# A nanobody against a Marchantia glutaredoxin domain

The starting design was a nanobody (VHH) modelled against a glutaredoxin domain-containing protein from Marchantia polymorpha. Its three binding loops (CDRs) and part of its framework lay across a patch of helices, strands and loops.

Target sequence: MICSKNSENAVVVYSKSWCPYCGRVKSLFRELGVEFLLIELDNLVEEQEVQEALRRLTRQSTVPNIFIGGKHIGGCDDTMDLHRRGQLMPLLTAAGAKISKS

Starting nanobody: QVQLQESGGGLVQAGDSLRLSCAASGRISSDNIMGWFRQAPGKEREFVAASGYNTYYADSVKGRFTISRNNAKNTVYLQMNSLKPEDTAVYYCVAVRLFRGSSSGSVRARFYWGQGTQVTVSS

Predicted starting complex, target first:
Amino acid sequence: MICSKNSENAVVVYSKSWCPYCGRVKSLFRELGVEFLLIELDNLVEEQEVQEALRRLTRQSTVPNIFIGGKHIGGCDDTMDLHRRGQLMPLLTAAGAKISKS
Amino acid sequence: QVQLQESGGGLVQAGDSLRLSCAASGRISSDNIMGWFRQAPGKEREFVAASGYNTYYADSVKGRFTISRNNAKNTVYLQMNSLKPEDTAVYYCVAVRLFRGSSSGSVRARFYWGQGTQVTVSS
């Protein structure tokens, strides 16, 4: 149920454990102290179902696939662009994300 | 092009309730994040509550404060119950617009802040 996870958690990262771009996003959030729900798709029995639901919902078939405040942000490049513009942390805060290194 | 105006602040006793309102002018969709921050004297601005797909609350206000929206009026509300002296602060309304720029795939945010409304809770 991707809709409930996206709405119940301020930050959701759909990932595959082997993916370098997913690793970069996870490392960024961990460096910033951002708490997030991690869903490793390759560890799920329902992997294909979740991937197809994400594709239909977002028109993105790739990982990482990131939601903040229930809104689809995009992938690794989108997250890094927000960070470079100085917008990632204010967005996370406004979405109610827990940040433990502040 | 979005302007936010808070109202409803005031001086109350501990245990009282207040309801803050924030009216937005300009284009705000139901998809935008709207919320409340507060700043007590000598402290940094801190998150209170937000309304996006769902609602989110700071731990310090959970169970006492309720955020709600009337999208027809472009208004967000903060119902504050069981107020404590620690809730004394200037309360700021915020709206966040997410959009994609002209380059495909780039997500950007635009932040709009109100001027703030004072809430003072005496013991």

Every structure and every effect on binding described here came from computational prediction, not measurement. Residues are numbered sequentially along each chain, without an antibody numbering scheme.

In CDR1, D31 formed a salt bridge with target K71, and I33 touched target A95. CDR2 placed Y53, N54 and Y56 around target S7, while framework residues F37 and F47 covered the helix end near target T93. From CDR3, L98 and F111 met target L91, and R100 paired with target D78. Each variant was made from the running best, initially this design, and compared with it.

## The loops around target S7, K71 and L91

The first variant combined I33Y, Y53N and F111Y, and the modelled interface deteriorated. Each loop had a packing residue altered, including F111, whose ring had rested on target P90 and L91. No reliable pose emerged, so the loss could not be traced to a particular contact.

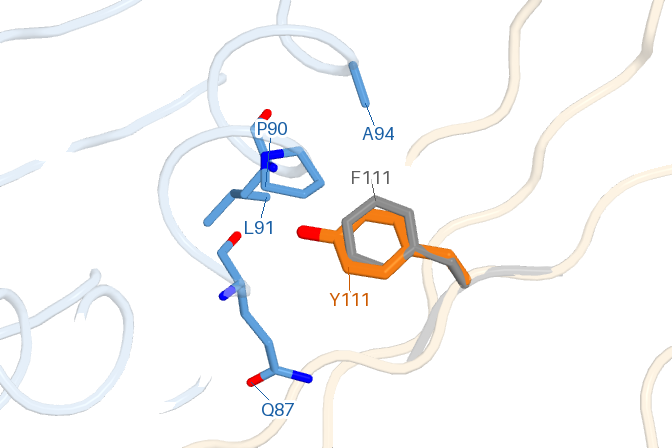
F111Y laid onto the earlier pose near target P90 and L91, with the old side chain gray, the new one orange and target residues blue. Here and below, any dashes link polar atoms that lie close in one sampled model; a bond that most other predictions lack is treated as absent in the text.

With I33T, Y53F and F111Y, the modelled interface also deteriorated. Threonine brought polarity to the position facing target A95, and phenylalanine removed a hydroxyl from the ring lying on target S7 and G70. The pose was again uncertain, and the starting design remained the running best.

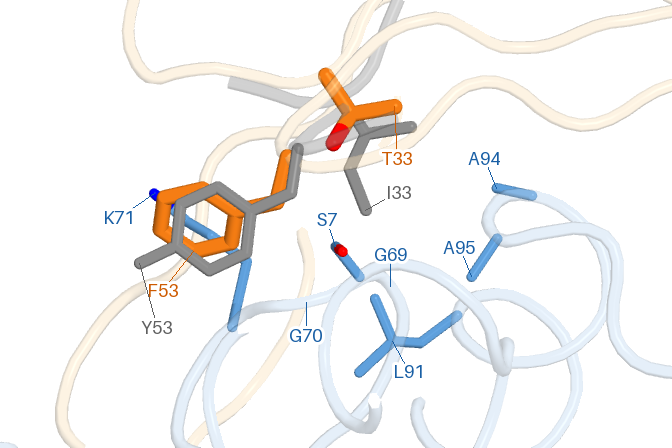
Y53F and I33T laid onto the earlier pose near target S7, G70, K71 and A95.

N54G, in CDR2, improved the modelled interface greatly. Asparagine had leaned on target S7, which glycine only grazed. Elsewhere, binder I33, F47 and Y53 gained contacts with target K71, A95 and C3, respectively, while binder D31 lost its salt bridge and Y56 left target A95. Glycine allows backbone angles that most residues disfavor, so it may have let the loop settle more comfortably. This variant became the running best.

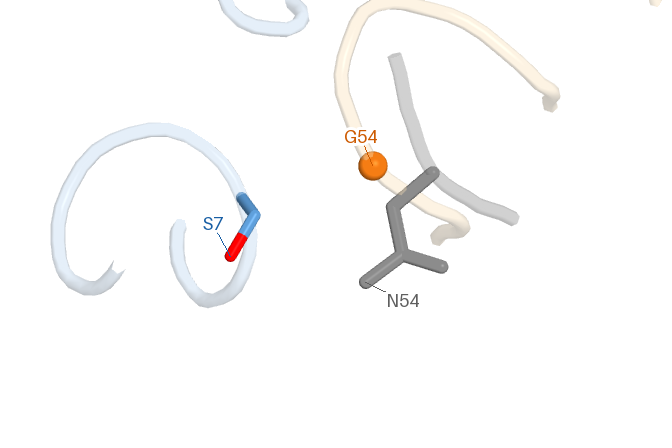
N54G beside target S7.

Under I33M, in CDR1, the modelled interface deteriorated sharply. Isoleucine had rested against target K71, whereas the methionine variant could not be placed with confidence. Both side chains are hydrophobic, which suggested that the compact, branched shape of isoleucine mattered.

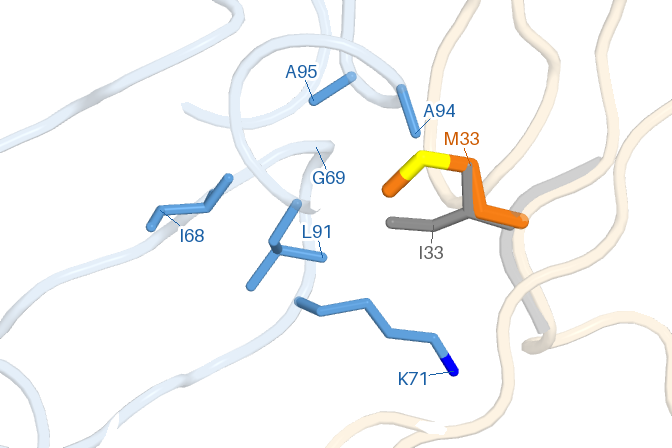
I33M among target I68, K71, L91 and A95.

F111Y alone, in CDR3, caused a large deterioration of the modelled interface. The phenyl ring had covered target P90 and L91, and adding a hydroxyl left no dependable pose. A polar group is costly to bury without a hydrogen-bond partner, a plausible problem on this nonpolar patch.

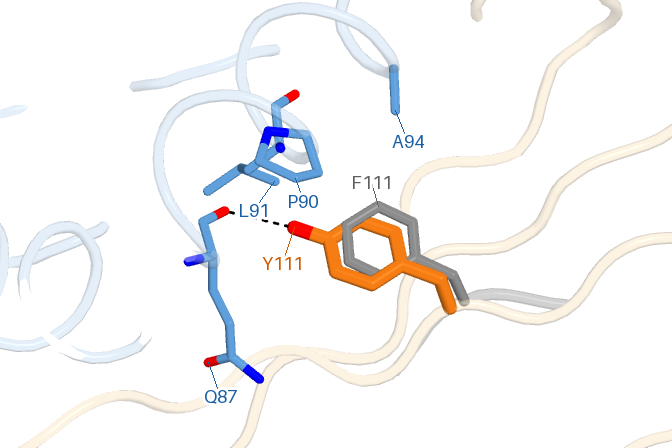
F111Y near target Q87, P90, L91 and A94.

Next came Y53G in CDR2, and the modelled interface improved. Tyrosine had touched target C3, N6, S7 and G70. Glycine gave up that packing but kept the backbone-to-backbone hydrogen bond with target G69, and binder F47 gained contact with target A94. The backbone was apparently the useful part of this residue, a reminder that more contact need not mean a better fit. Y53G was carried forward with N54G.

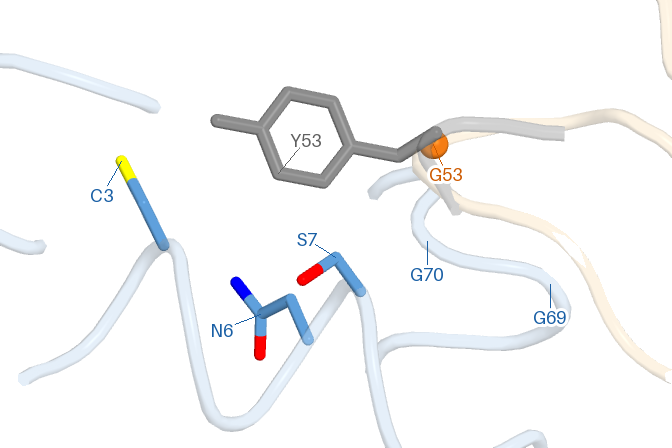
Y53G near target C3, N6, S7, G69 and G70.

Together, N32S, I33E and G53F made the modelled interface deteriorate severely. Binder N32 had skimmed target K71 and I33 had lain against it, but the variant had no trustworthy pose. Although glutamate can pair with lysine, it may have been poorly suited to the nonpolar surroundings. Restoring a ring at binder position 53 could also have contributed.

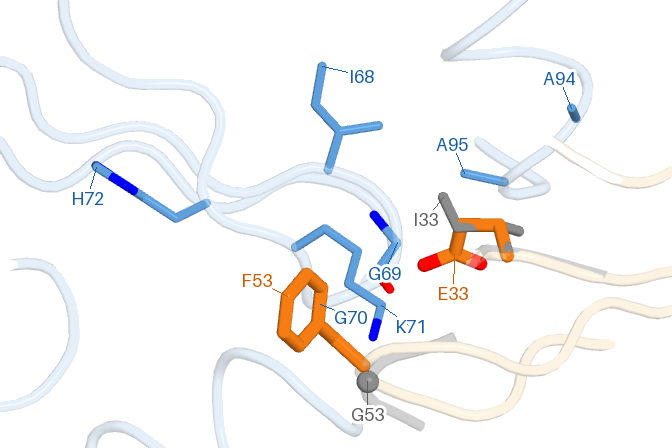
I33E and G53F laid onto the earlier pose near target G69, K71 and A95.

## CDR3 and the CDR2 contacts near target A10

S104T left the modelled interface essentially unchanged. Neither serine nor threonine at this CDR3 position made steady contact with the target, so the extra methyl group probably had little to act on. The change was not kept.

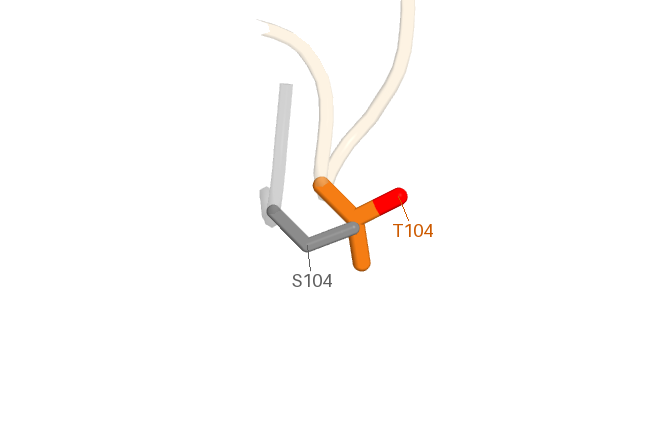
S104T, with no target residue close enough to be drawn.

The combination of Y56L, D59Q and R100K brought a steep deterioration in the modelled interface. In CDR2, Y56 had hydrogen-bonded to the target backbone at N6, G69 and G70 and packed against S7, N9, A10 and G69; leucine reached only target A10. Binder Q59 lost the salt bridge that aspartate had made with target K98. In CDR3, K100 hydrogen-bonded to target H72, replacing arginine's links to target D78 and the I73 backbone. Binder F47 also lost packing, and binder S106 lost its hydrogen bond to target D81. With so much disturbed, no single change could be blamed.

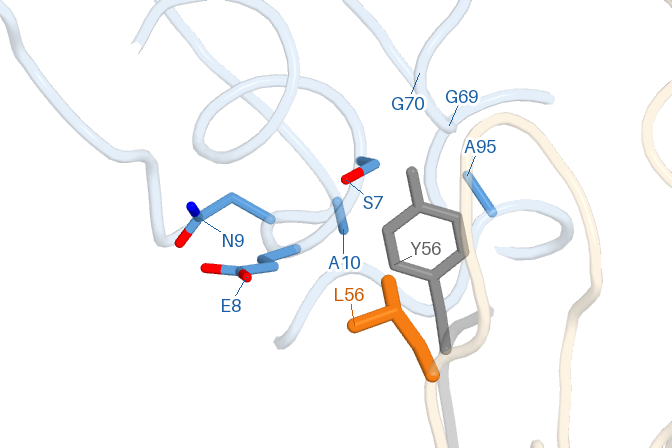
Y56L near target S7, N9, A10 and G69.

Y56F on its own made little difference to the modelled interface. The hydrogen bonds of tyrosine disappeared, but the ring kept its packing and added target E8, while binder V107 gained a backbone hydrogen bond to target D78. The ring therefore seemed more important than its hydroxyl. The running best retained tyrosine.

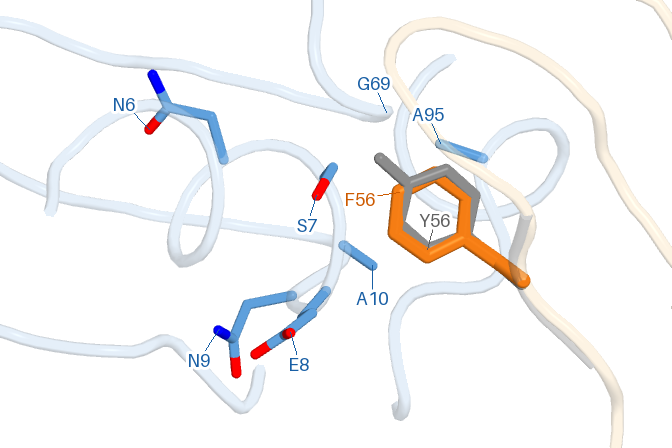
Y56F near target S7, E8, N9, A10 and G69.

## CDR1 and CDR3 around target K71 and R85

A variant carrying D31N, R97H and R110D improved the modelled interface. In CDR1, residue 31 only brushed target K71 before and after, and neither CDR3 position had a steady partner. Binder S30 lost a backbone hydrogen bond to target K71, so the contacts did not explain the gain. A more negative net charge or altered loop preferences might have helped. All three changes entered the running best.

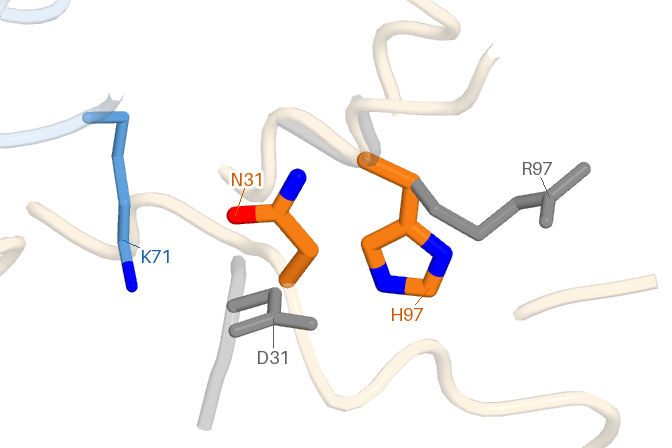
D31N and R97H, shown with target K71.

After F111L, the modelled interface held about level. Leucine only grazed target P90 and A94, where phenylalanine had sat against P90 and L91. In possible compensation, binder A109 met target L91 and binder D110 hydrogen-bonded to target Q87. Set beside F111Y, this suggested that the site tolerated a smaller nonpolar group better than an added hydroxyl. F111 stayed.

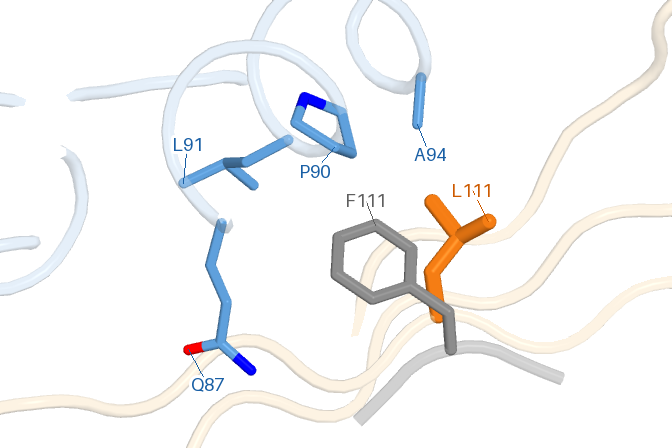
F111L near target Q87, P90, L91 and A94.

R108K, in CDR3, had no appreciable effect on the modelled interface. Lysine still lay against target R85, without the close approach of like charges seen with arginine, and binder S106 and V107 gained contacts with target D78. These apparent benefits brought no clear advantage, and the change was dropped.

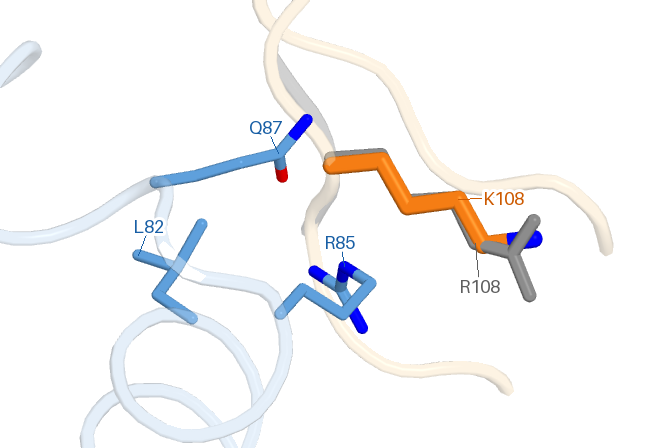
R108K near target L82, R85 and Q87.

When N31D, I33Y and R108Y were combined, the modelled interface deteriorated greatly. Binder D31 made a backbone hydrogen bond to target K71, and Y108 kept the contact with target R85. Where isoleucine had met only target K71, Y33 also reached target I68, G69, L91 and A95 and hydrogen-bonded to the backbone. Binder V107 gained packing against target D78, but S106 lost its bond to target D81. The bulky Y33 may have crowded its site, though this variant did not isolate it.

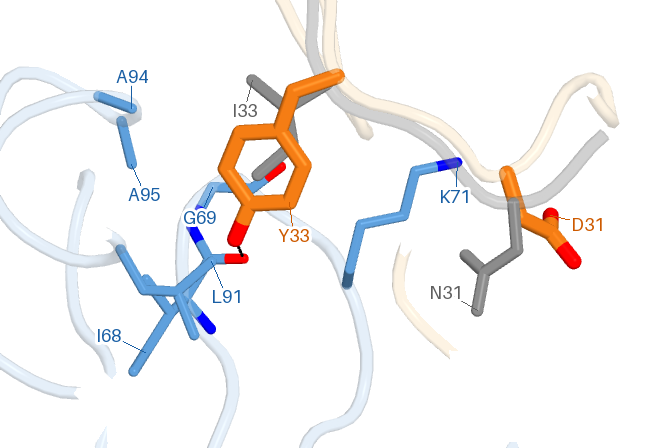
I33Y and N31D near target I68, G69, K71 and A95.

With G105T in CDR3, the modelled interface stayed much the same. Both residues made only glancing contact with target D78, consistent with a tolerant position at the rim. Glycine was retained.

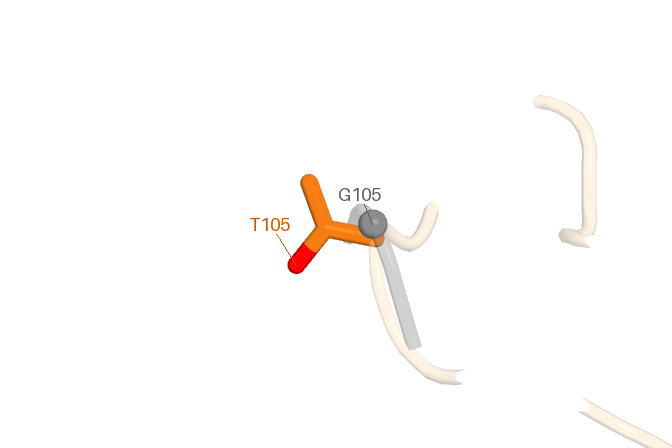
G105T, with no target residue near enough to be shown.

## CDR2 against target G69 and A95

G53L, Y56I and R108F came as a set, and the modelled interface deteriorated. Binder L53 kept the backbone bond to target G69 and added packing against N6, S7 and G70, much as tyrosine once had. Binder I56 lost tyrosine's hydrogen bonds and touched only target N9 and G96, while F108 stayed against target R85. Renewed bulk at position 53 and loss of the ring at 56 were both plausible causes, but could not be separated.

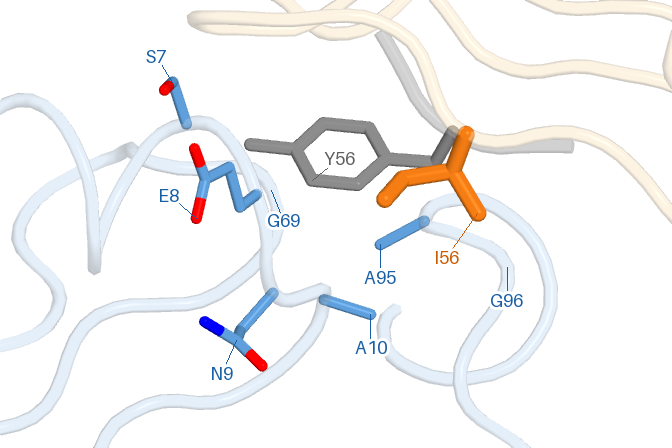
Y56I near target S7, N9, A10 and G96.

The changes N31D, A50L and G52M led to a large deterioration of the modelled interface. In CDR2, A50 had nestled against target A95, and G52 had lightly touched target G69 and K71. The variant gave no reliable pose, perhaps because the larger side chains kept the loop from approaching the target.

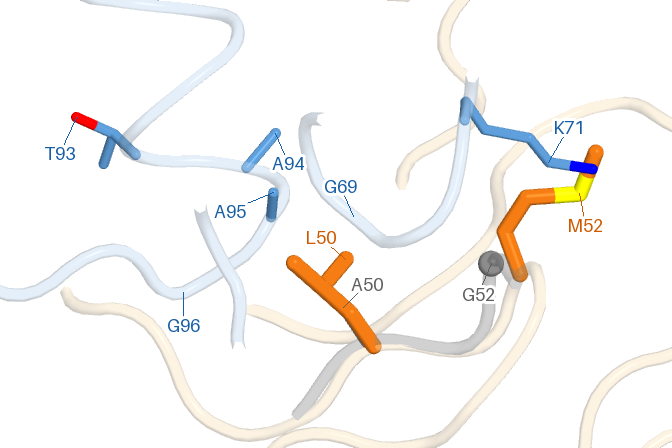
G52M and A50L laid onto the earlier pose near target G69, K71 and A95.

G52Y by itself made the modelled interface deteriorate sharply. Tyrosine packed against target G69 and A95 and hydrogen-bonded to the A95 backbone. However, binder I33 lost contact with target K71, and binder F47 with target A94 and A95. The ring seemed to act as a wedge, making its own contacts at the expense of its neighbors.

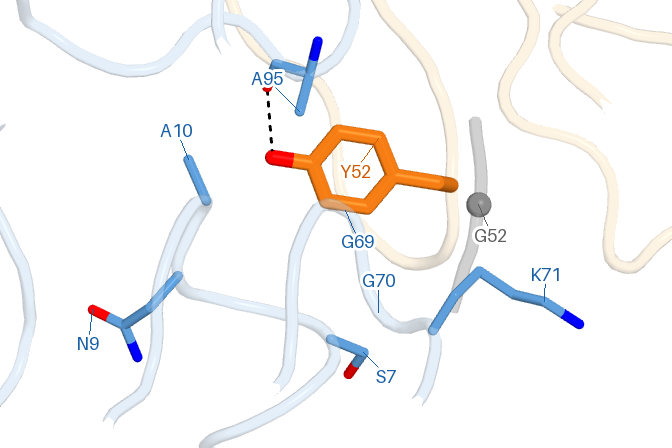
G52Y near target G69, G70, K71 and A95.

## The whole interface

The overall best design carried D31N, Y53G, N54G, R97H and R110D. Its modelled interface was confidently predicted and greatly improved over the start.

Final nanobody: QVQLQESGGGLVQAGDSLRLSCAASGRISSNNIMGWFRQAPGKEREFVAASGGGTYYADSVKGRFTISRNNAKNTVYLQMNSLKPEDTAVYYCVAVHLFRGSSSGSVRADFYWGQGTQVTVSS

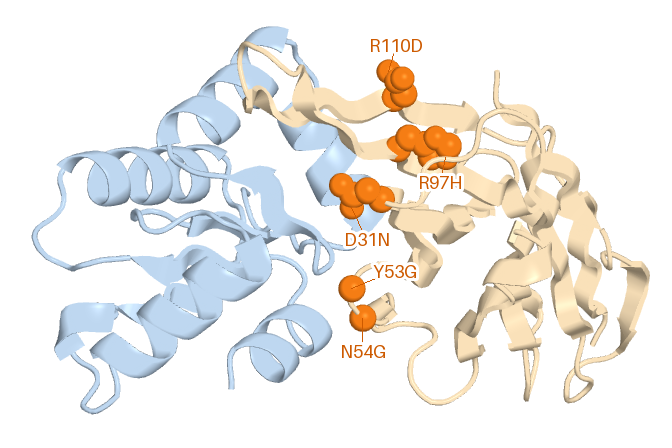
The final complex, with the target pale blue, the binder pale orange and side chains that differ from the start as orange spheres.

The predictions favored a binder that covered the target helix from P90 to A95 with nonpolar side chains, here F37, F47, A50, L98 and F111, with leucine an acceptable alternative at 111. Isoleucine suited binder position 33, beside target K71, and every variant replacing it fared worse. In CDR2, the predictions favored glycine at 52, 53 and 54, a backbone hydrogen bond to target G69, and tyrosine or phenylalanine at 56.

Around this core, binder D59, R100 and S106 paired with target K98, D78 and D81, although none was changed alone. Binder positions 104, 105 and 108 tolerated modest changes, and N31, H97 and D110 were favored as a group. The predictions argued most clearly against methionine at 33, a hydroxyl on the ring at 111, and added bulk at 52 and 53, even where that bulk made new contacts.